# Shaping a nanobody against a Ralstonia CBS-domain protein

The starting design is a 124-residue nanobody that sits, mainly through its CDR3 loop, against a cystathionine-beta-synthase (CBS) domain protein from Ralstonia.

Target sequence: MKVSDILHVKGNTLYTVAPETKLQVAVQTMAEYDIGSLVVMEYGELVGMLTFREIILVLARNNGKVDDGTTIRKVMDDHPLTCTPETEVNEVRRMMLERHARYLPVLDNRTLMGVISFYDVAKAVFEEQNFENKMLKAYIRDWPKEEASED

Starting binder sequence: QVQLVESGGGLVQAGDSLRLACAASGITSSGYIMGWFRQAPGKEREYIARINRNEDDIYYADSVKGRYTISRDNAKNTAYLQMNSLKPEDTANYYCAASRFISILGDESAYAYWGQGTQVTVSS

Predicted structure:
Amino acid sequence: MKVSDILHVKGNTLYTVAPETKLQVAVQTMAEYDIGSLVVMEYGELVGMLTFREIILVLARNNGKVDDGTTIRKVMDDHPLTCTPETEVNEVRRMMLERHARYLPVLDNRTLMGVISFYDVAKAVFEEQNFENKMLKAYIRDWPKEEASED
Amino acid sequence: QVQLVESGGGLVQAGDSLRLACAASGITSSGYIMGWFRQAPGKEREYIARINRNEDDIYYADSVKGRYTISRDNAKNTAYLQMNSLKPEDTANYYCAASRFISILGDESAYAYWGQGTQVTVSS
């Protein structure tokens, strides 16, 4: 299973913002849309990520407040961990766990193809395992009675 | 190679209508969100309209709402902007743009492909 398979199922709806957007507006937007990440883009290119992590770090630094003048550019992850559409899903899982990354932008060369979350990876793996388990259970259910009696 | 070409601009009088077209090549426009921007002389570029792939998510800026209609013809790989009841303040260079993704705040940051622009001049 590859990252491209997850993107195909997830679709191509993605929420982006400009780096000069005020952080307070971004926080309100994330709450309104119930989303955990925003992709920071400039002229169609990825320049960073803003997730709950960056927001929590800002709040911790500023005693629970977001300064009205703070832009996304000042607080974003400007070198996020990324993957490609051809990356294997198990490799993404390993990368996310080792680097503590919850969201990975997917790049094909310099072109943003989407973002995958740890939830997307987990959902894809569970759905694949559930299908395989159903196939195995169907095969075992048809197992000859003679062999089942021996067990 | 991706190319967007605007057409339909020109000089008109206040109250007139114009229809802009944006012909896309090098992409299948049905895979993209199409947007229209405008820039008056000495002003910042303004995001004025957006239409998604399925035509079920349409945005208009307040400055043009009720007067402009965005549409698309995916068979012709073209987006349109119908502009009615034109005013002198609508005078600008009009750009079409394409993006794979929705920009939440309606800005140009997500738009990777841009046309060269077509001038619309509305005289009093």
């Amino acid at each position: 299973m590859k990252v491209s398979d997850i993107l195909h199922v997830k679709g191509n709806t993605l929420y982006t913002v400009a780096p000069e957007t005020k952080l307070q507006v971004a926080v309100q937007t994330m709450a309104e849309y119930d989303i955990g990440s925003l992709v920071v883009m400039e002229y169609g290119e990825l320049v960073g990520m803003l997730t709950f992590r960056e927001i929590i770090l800002v709040l911790a630094r500023n005693n629970g407040k977001v300064d009205d003048g703070t832009t996304i550019r000042k607080v974003m992850d400007d070198h996020p961990l990324t993957c490609t559409p051809e990356t294997e899903v198990n490799e993404v899982r390993r990368m996310m766990l080792e680097r503590h990354a919850r969201y990975l932008p997917v790049l094909d060369n310099r072109t943003l193809m989407g973002v995958i979350s740890f939830y997307d990876v987990a959902k894809a793996v569970f759905e694949e395992q559930n299908f395989e388990n159903k196939m195995l259970k169907a095969y075992i259910r048809d197992w000859p009675k003679e062999e089942a009696s021996e067990d | 190679q991706v190319q967007l070409v605007e057409s339909g601009g020109g000089l008109v009088q206040a109250g007139d209508s114009l229809r802009l077209a944006c012909a896309a090549s090098g992409i299948t426009s049905s895979g993209y969100i199409m947007g229209w921007f405008r820039q008056a002389p000495g002003k910042e570029r303004e995001y004025i309209a957006r239409i998604n792939r399925n035509e079920d998510d349409i945005y208009y800026a307040d400055s043009v709402k009720g007067r402009y209609t965005i549409s698309r013809d995916n068979a012709k790989n073209t987006a349109y902007l119908q502009m009615n009841s034109l005013k002198p303040e609508d005078t600008a260079n009009y750009y079409c743009a394409a993006s794979r993704f929705i920009s939440i705040l309606g800005d140009e940051s997500a738009y990777a492909y841009w046309g060269q622009g077509t001038q619309v001049t509305v005289s009093s």

Every structure here, and every gain or loss in binding, is a computational estimate rather than a measurement. Numbering is sequential along each chain and follows no antibody scheme.

Binder Ile102, Ile104 and Ser109 form backbone hydrogen bonds to a surface that includes target Leu14, Thr16 and Gly44. Binder Phe101 lies against target Leu14, Leu112, Met113 and Gly114, while binder Ile104 and Leu105 cover the area around target Tyr15 and Val17. From CDR2, Arg53 rests on target Asn12.

Each trial modifies the baseline, the best design so far.

## Trial 1: S103D

Following S103D, how does binding compare with the baseline? It is predicted to be far worse.

Binder Ser103 grazes target Thr16, between two binder residues that pair with the target's backbone. With aspartate there, the binder cannot be placed reliably, perhaps because a charge is costly so close to that pairing. Serine stays.

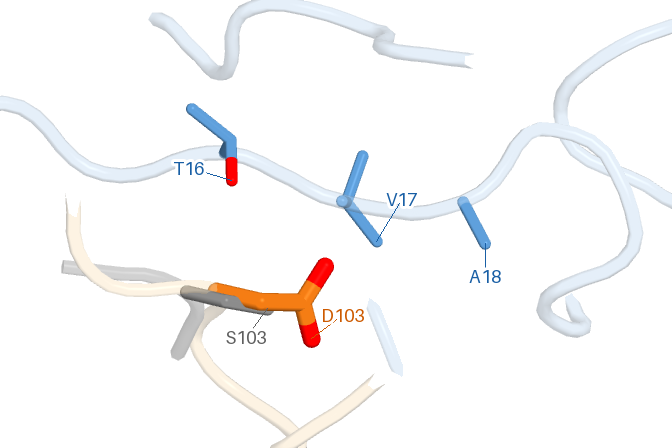
S103D beside target Thr16, Val17 and Ala18, with the old side chain gray, the new one orange and the target's residues blue. Throughout, dashed lines are the polar contacts of just the one model drawn; the text goes by what most predictions agree on, which may be fewer bonds.

## Trial 2: G31S/S109V

Is G31S/S109V worth pursuing for binding? Yes, it is predicted to bind better, and it becomes the baseline.

Binder Val109 keeps serine's contacts with target Ala18 and Met41 and its backbone bond to target Gly44. A compact nonpolar side chain plausibly suits those neighbors better. In CDR1, position 31 gives up a faint contact with target Asn12.

Elsewhere, binder Ser103 gains a hydrogen bond to target Thr16, and binder Ile102 shifts a backbone bond from target Thr16 to Asn12. Binder Ile104 trades target Thr29 for Thr13, and binder Leu105 leaves target Thr21. Neither substitution can be credited alone.

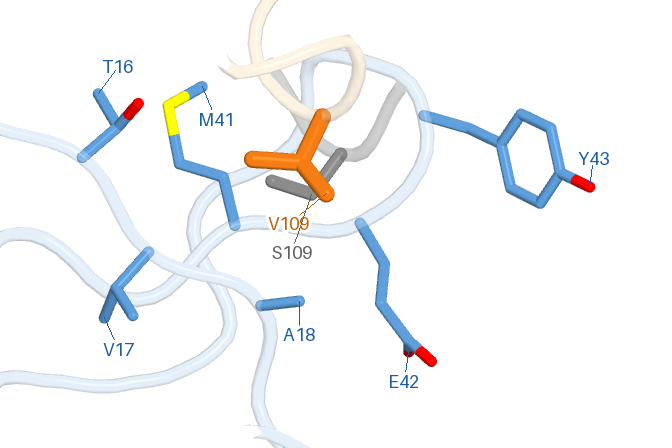
S109V with target Thr16, Ala18, Met41 and Tyr43.

## Trial 3: I102Y/D107Y/V109R

Is the effect of I102Y/D107Y/V109R on affinity positive, negative or null? The computed effect is strongly negative, so the baseline stands.

Binder Ile102 bonds through its backbone to target Asn12 and Leu14, while binder Asp107 has no stable partner. The variant has no dependable binding position. Arginine may be too long and charged for valine's place against target Ala18 and Met41, though either tyrosine could contribute.

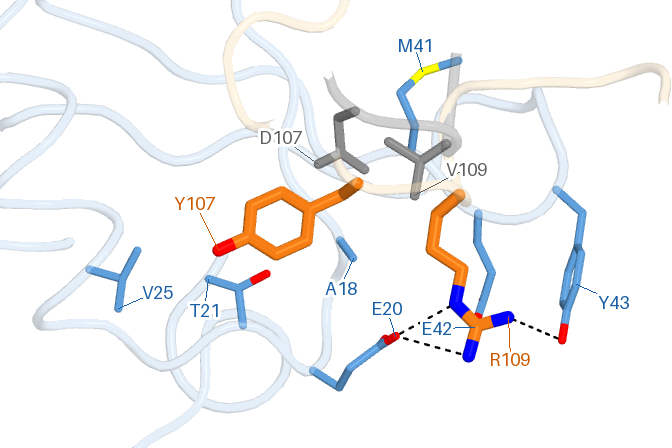
V109R and D107Y with target Ala18, Glu20, Thr21 and Met41.

## Trial 4: Y111R

If we swap in Y111R, does the binder hold the target any differently? Yes, its predicted hold is much weaker, and tyrosine is kept.

Binder Tyr111 only brushes target Tyr43 and Gly44, yet arginine leaves the arrangement of the complex uncertain. Such light contacts do not explain the loss. The ring may help support the shape of CDR3.

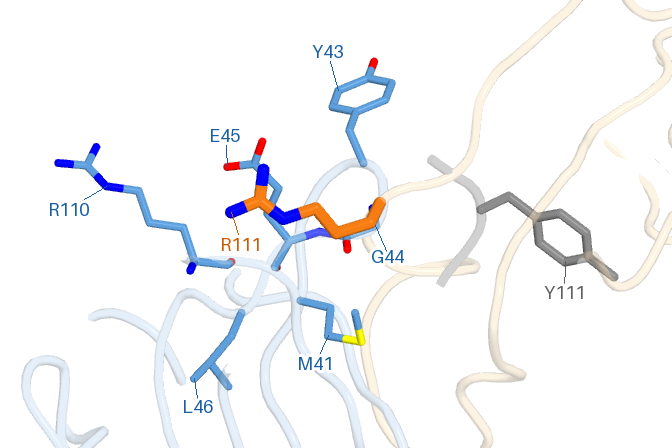
Y111R laid onto the baseline's pose, near target Tyr43, Gly44 and Glu45.

## Trial 5: V109K

After V109K, does the binder bind more or less avidly? Far less avidly, the prediction says, so valine remains.

Binder Val109 nestles against target Ala18 and Met41, whereas the lysine variant has no convincing fit. Because this substitution comes alone, it gives direct reason to infer that a long, charged side chain suits this nonpolar spot poorly.

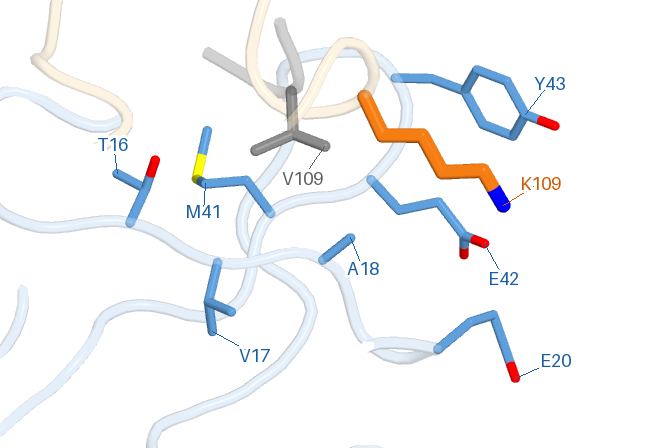
V109K with target Ala18, Glu20, Met41 and Glu42.

## Trial 6: I33Y

Does I33Y represent an improvement in binding? No, it is a predicted regression and is dropped.

Binder Ile33, in CDR1, just reaches target Asn12, and tyrosine makes fuller contact. However, binder Arg53 loses its own contact with that asparagine, and binder Leu105 loses target Tyr15. The larger ring may displace its neighbor, costing more than it adds.

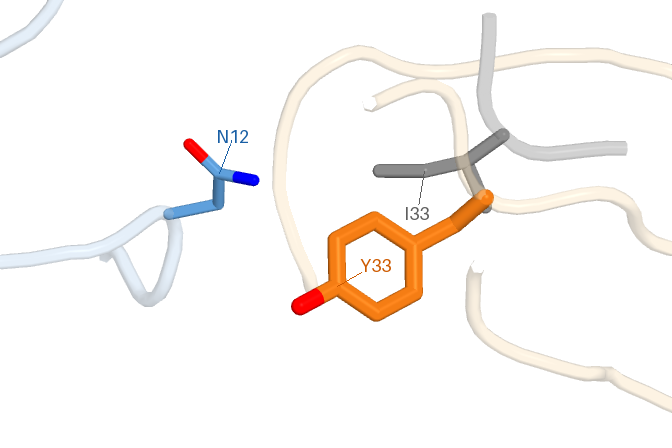
I33Y beside target Asn12.

## Trial 7: R53S/I102E/L105R

How does R53S/I102E/L105R compare with the baseline in binding? It is modelled as far worse and is not kept.

In the baseline, binder Arg53 and Ile102 both engage target Asn12, and binder Leu105 lies against target Tyr15, Thr29 and Tyr33. No trustworthy complex emerges for the variant. Putting charges at two hydrophobic CDR3 positions is a plausible cause, but the three effects cannot be separated.

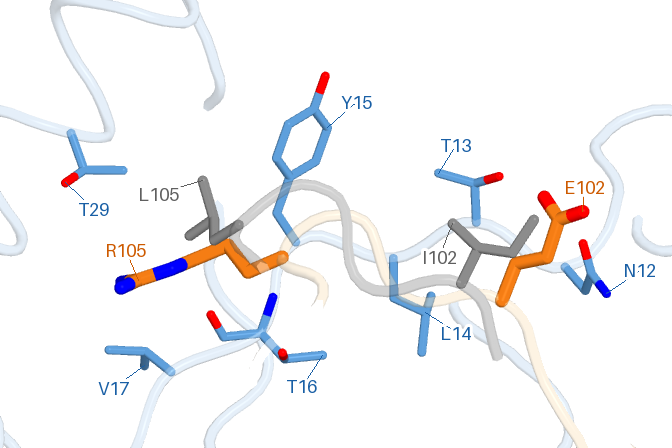
L105R and I102E laid onto the baseline's pose, with target Asn12, Leu14, Tyr15 and Thr29.

## Trial 8: R100E/Y111T/A112V

Is R100E/Y111T/A112V worth pursuing? No, it is expected to bind much worse.

Binder Arg100 leans on target Thr111 and Met113, while binder Tyr111 and Ala112 skim target Tyr43 and Gly44. The variant's contacts are too uncertain to read. The charge reversal, the lost ring or the added bulk could each matter.

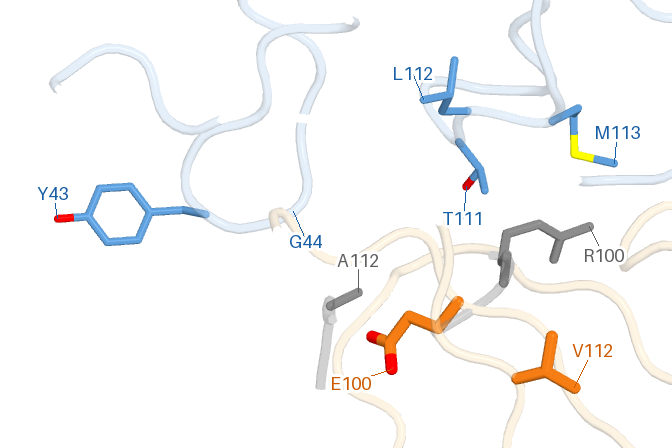
R100E and A112V with target Tyr43, Gly44, Thr111 and Met113.

## Trial 9: R100W/V109W/Y111T

Does R100W/V109W/Y111T have a positive, negative or null effect on affinity? The predicted effect is sharply negative, leaving the baseline unchanged.

Tryptophans replace the binder's arginine beside target Met113 and its valine beside target Met41, and no clear binding mode remains. The large rings may not fit, although removing binder Tyr111 could be enough by itself.

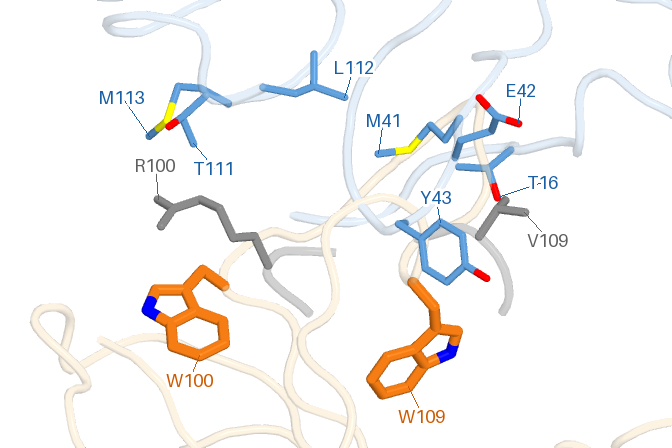
V109W and R100W laid onto the baseline's pose, with target Met41, Tyr43, Thr111 and Met113.

## Trial 10: R53V/Y111N

With R53V/Y111N swapped in, does the binder's grip change? Yes, the modelled grip is far weaker, and both substitutions are discarded.

The variant's placement is unresolved. Valine may be too short to reach target Asn12 as binder Arg53 does, and the binder again loses its tyrosine beside target Tyr43 and Gly44.

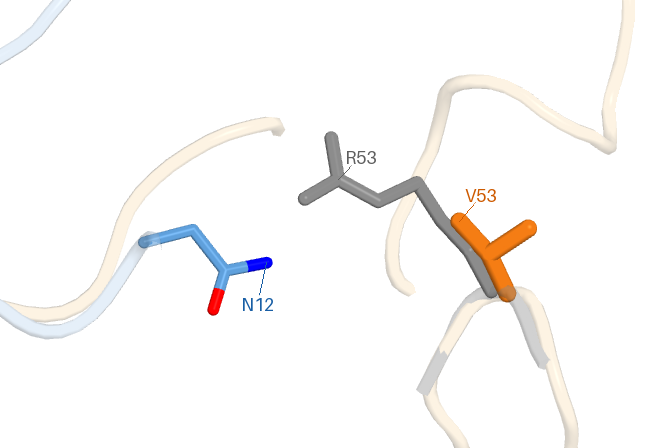
R53V laid onto the baseline's pose, beside target Asn12.

## Trial 11: V109M/A112D

After V109M/A112D, is binding more or less avid? It is computed to be much less avid, so the baseline holds.

Methionine is nonpolar but longer than the valine that fits against target Ala18 and Met41. Aspartate adds charge where binder Ala112 lightly meets target Tyr43 and Gly44. Either could be responsible, and there is no reliable structure to consult.

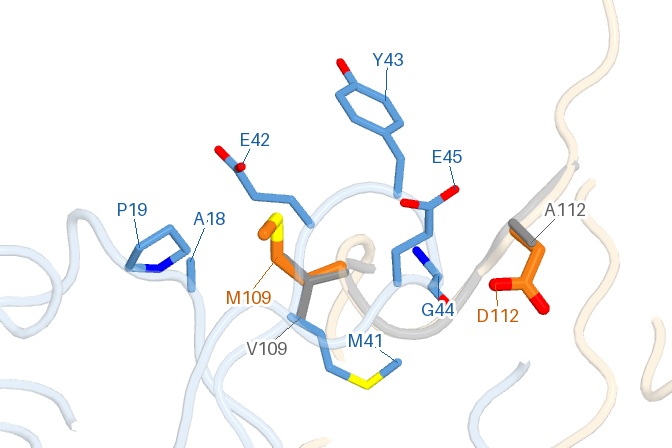
V109M and A112D laid onto the baseline's pose, with target Ala18, Met41, Tyr43 and Gly44.

## Trial 12: I33Y/R53H/A110N

Does I33Y/R53H/A110N improve binding? No, it is a large predicted step backward and is set aside.

Two substitutions alter binder residues facing target Asn12, and I33Y is already unfavorable alone. The third enlarges binder Ala110, which sits loosely by target Thr16, Met41 and Gly44. The new interface is poorly defined, so asparagine's own effect is unknown.

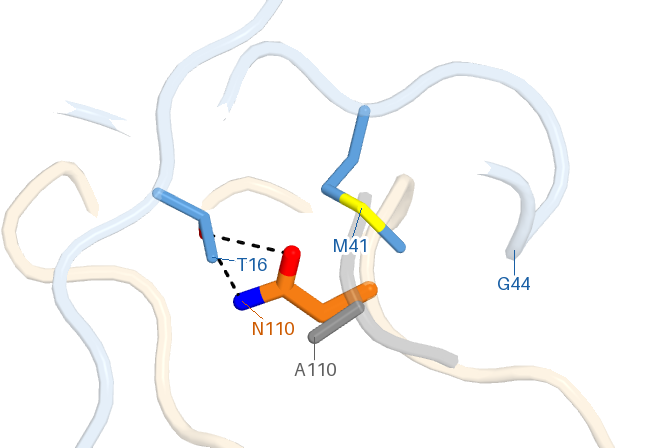
A110N with target Thr16, Met41 and Gly44.

## Trial 13: R100K/Y111L

Following R100K/Y111L, how does the binder compare with the baseline? Its predicted binding is far poorer, and neither substitution is retained.

Lysine preserves the positive charge beside target Thr111 and Met113, and leucine offers a hydrophobic side chain near target Tyr43. Even so, the variant cannot be positioned with confidence. This fits a need for binder Tyr111, without clearing the lysine of blame.

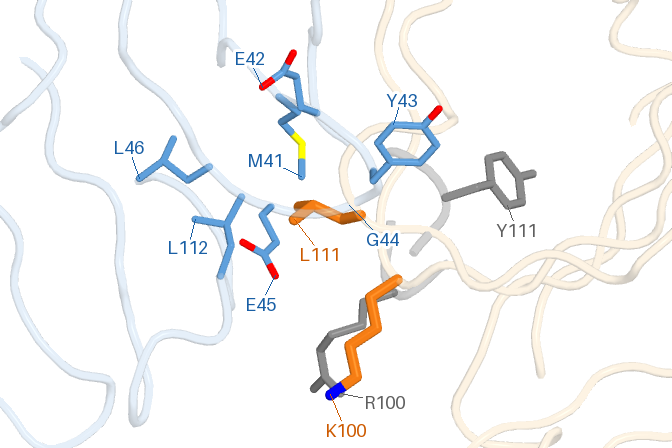
R100K and Y111L laid onto the baseline's pose, with target Met41, Tyr43, Gly44 and Leu112.

## Trial 14: A110T

Is A110T worth pursuing for binding? Yes, it is expected to bind better, and it becomes the baseline.

Binder Ala110 makes only glancing contact with target Thr16, Met41 and Gly44, whereas threonine settles against target Thr16. Its modest extra bulk probably fills spare room, outweighing the contact lost between binder Arg100 and target Met113.

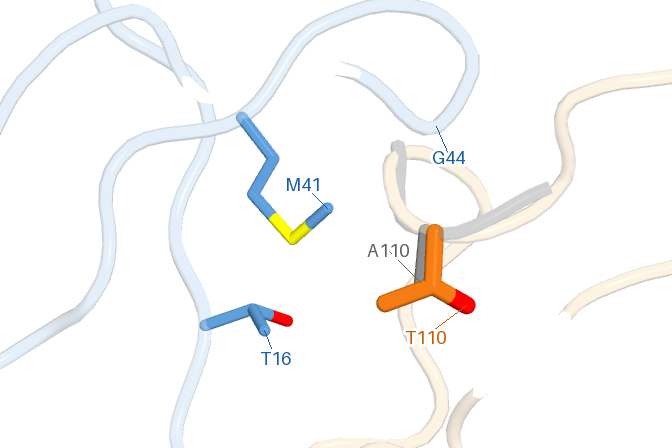
A110T with target Thr16, Met41 and Gly44.

## Trial 15: F101L

Is the effect of F101L on affinity positive, negative or null? It is predicted to be strongly negative, so phenylalanine stays.

Binder Phe101 spans target Asn12, Leu14, Met41, Leu112, Met113 and Gly114. Leucine loses target Met41, Met113 and Gly114, and a new contact between binder Ile102 and target Thr13 does not compensate. This patch appears to need the reach and flat face of the ring.

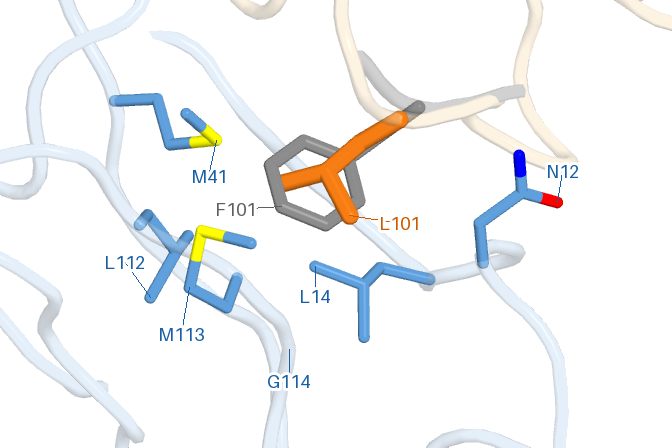
F101L with target Asn12, Leu14, Met41, Leu112, Met113 and Gly114.

## Trial 16: E55G/I104P/D107S

If we swap in E55G/I104P/D107S, does the binder hold on any differently? Yes, it is predicted to hold on better, and all three substitutions carry forward.

Binder Pro104 keeps isoleucine's contacts with target Thr13 and Tyr15, but loses target Tyr33 and a backbone bond to target Leu14. Meanwhile, binder Ser103 gains hydrogen bonds to the backbone of target Leu14 and Thr16. Proline may stiffen the loop in a shape that favors them.

Binder position 55, in CDR2, still has no lasting contact, and position 107 still grazes target Thr16, Val17 and Ala18. Removing their negative charges might also help, so the credit remains unassigned.

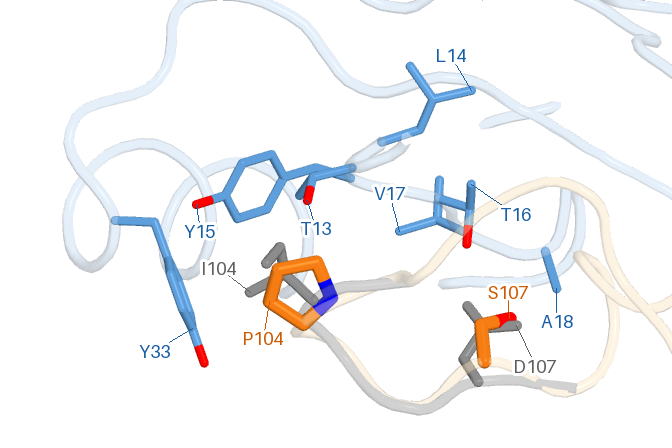
I104P and D107S with target Thr13, Leu14, Tyr15, Thr16 and Tyr33.

## The resulting design

The best design carries G31S/E55G/I104P/D107S/S109V/A110T and is predicted to bind far better than the start.

Final binder sequence: QVQLVESGGGLVQAGDSLRLACAASGITSSSYIMGWFRQAPGKEREYIARINRNGDDIYYADSVKGRYTISRDNAKNTAYLQMNSLKPEDTANYYCAASRFISPLGSEVTYAYWGQGTQVTVSS

In its confidently modelled interface, binder Ser103 and Thr110 both hydrogen-bond to target Thr16, and binder Asn52 to target Asn12. Binder Arg100 again touches target Met113.

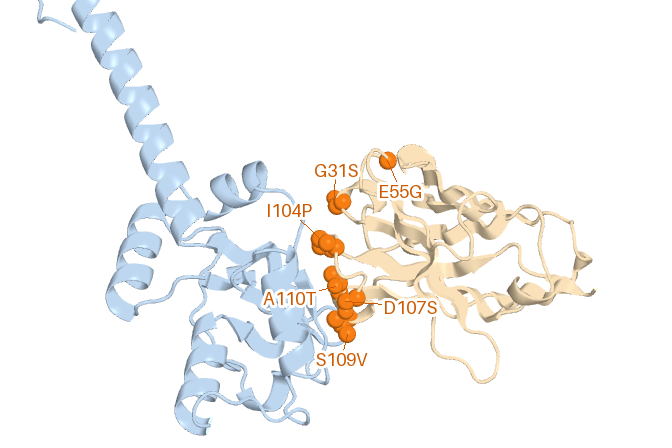
The whole final complex, with the target pale blue, the binder pale orange and side chains that differ from the start as orange spheres.

## What this target wants

The predictions favor a CDR3 that hydrogen-bonds to the target's backbone through binder Ile102, Ser103 and Val109, with closely fitted packing around those bonds. On the binder, they favor an aromatic ring at 101, a small neutral hydroxyl side chain at 103 and threonine at 110. Compact valine at 109 and proline at 104 belong to favorable combinations, while Leu105 covers target Tyr15 and Tyr33.

They argue against aspartate at binder position 103, long or charged side chains at 109, leucine at 101 and tyrosine at 33. They also favor keeping binder Tyr111 despite its faint contacts. Binder Arg53, Arg100, Ile102 and Leu105 look safest unchanged, though that evidence comes only from combined substitutions.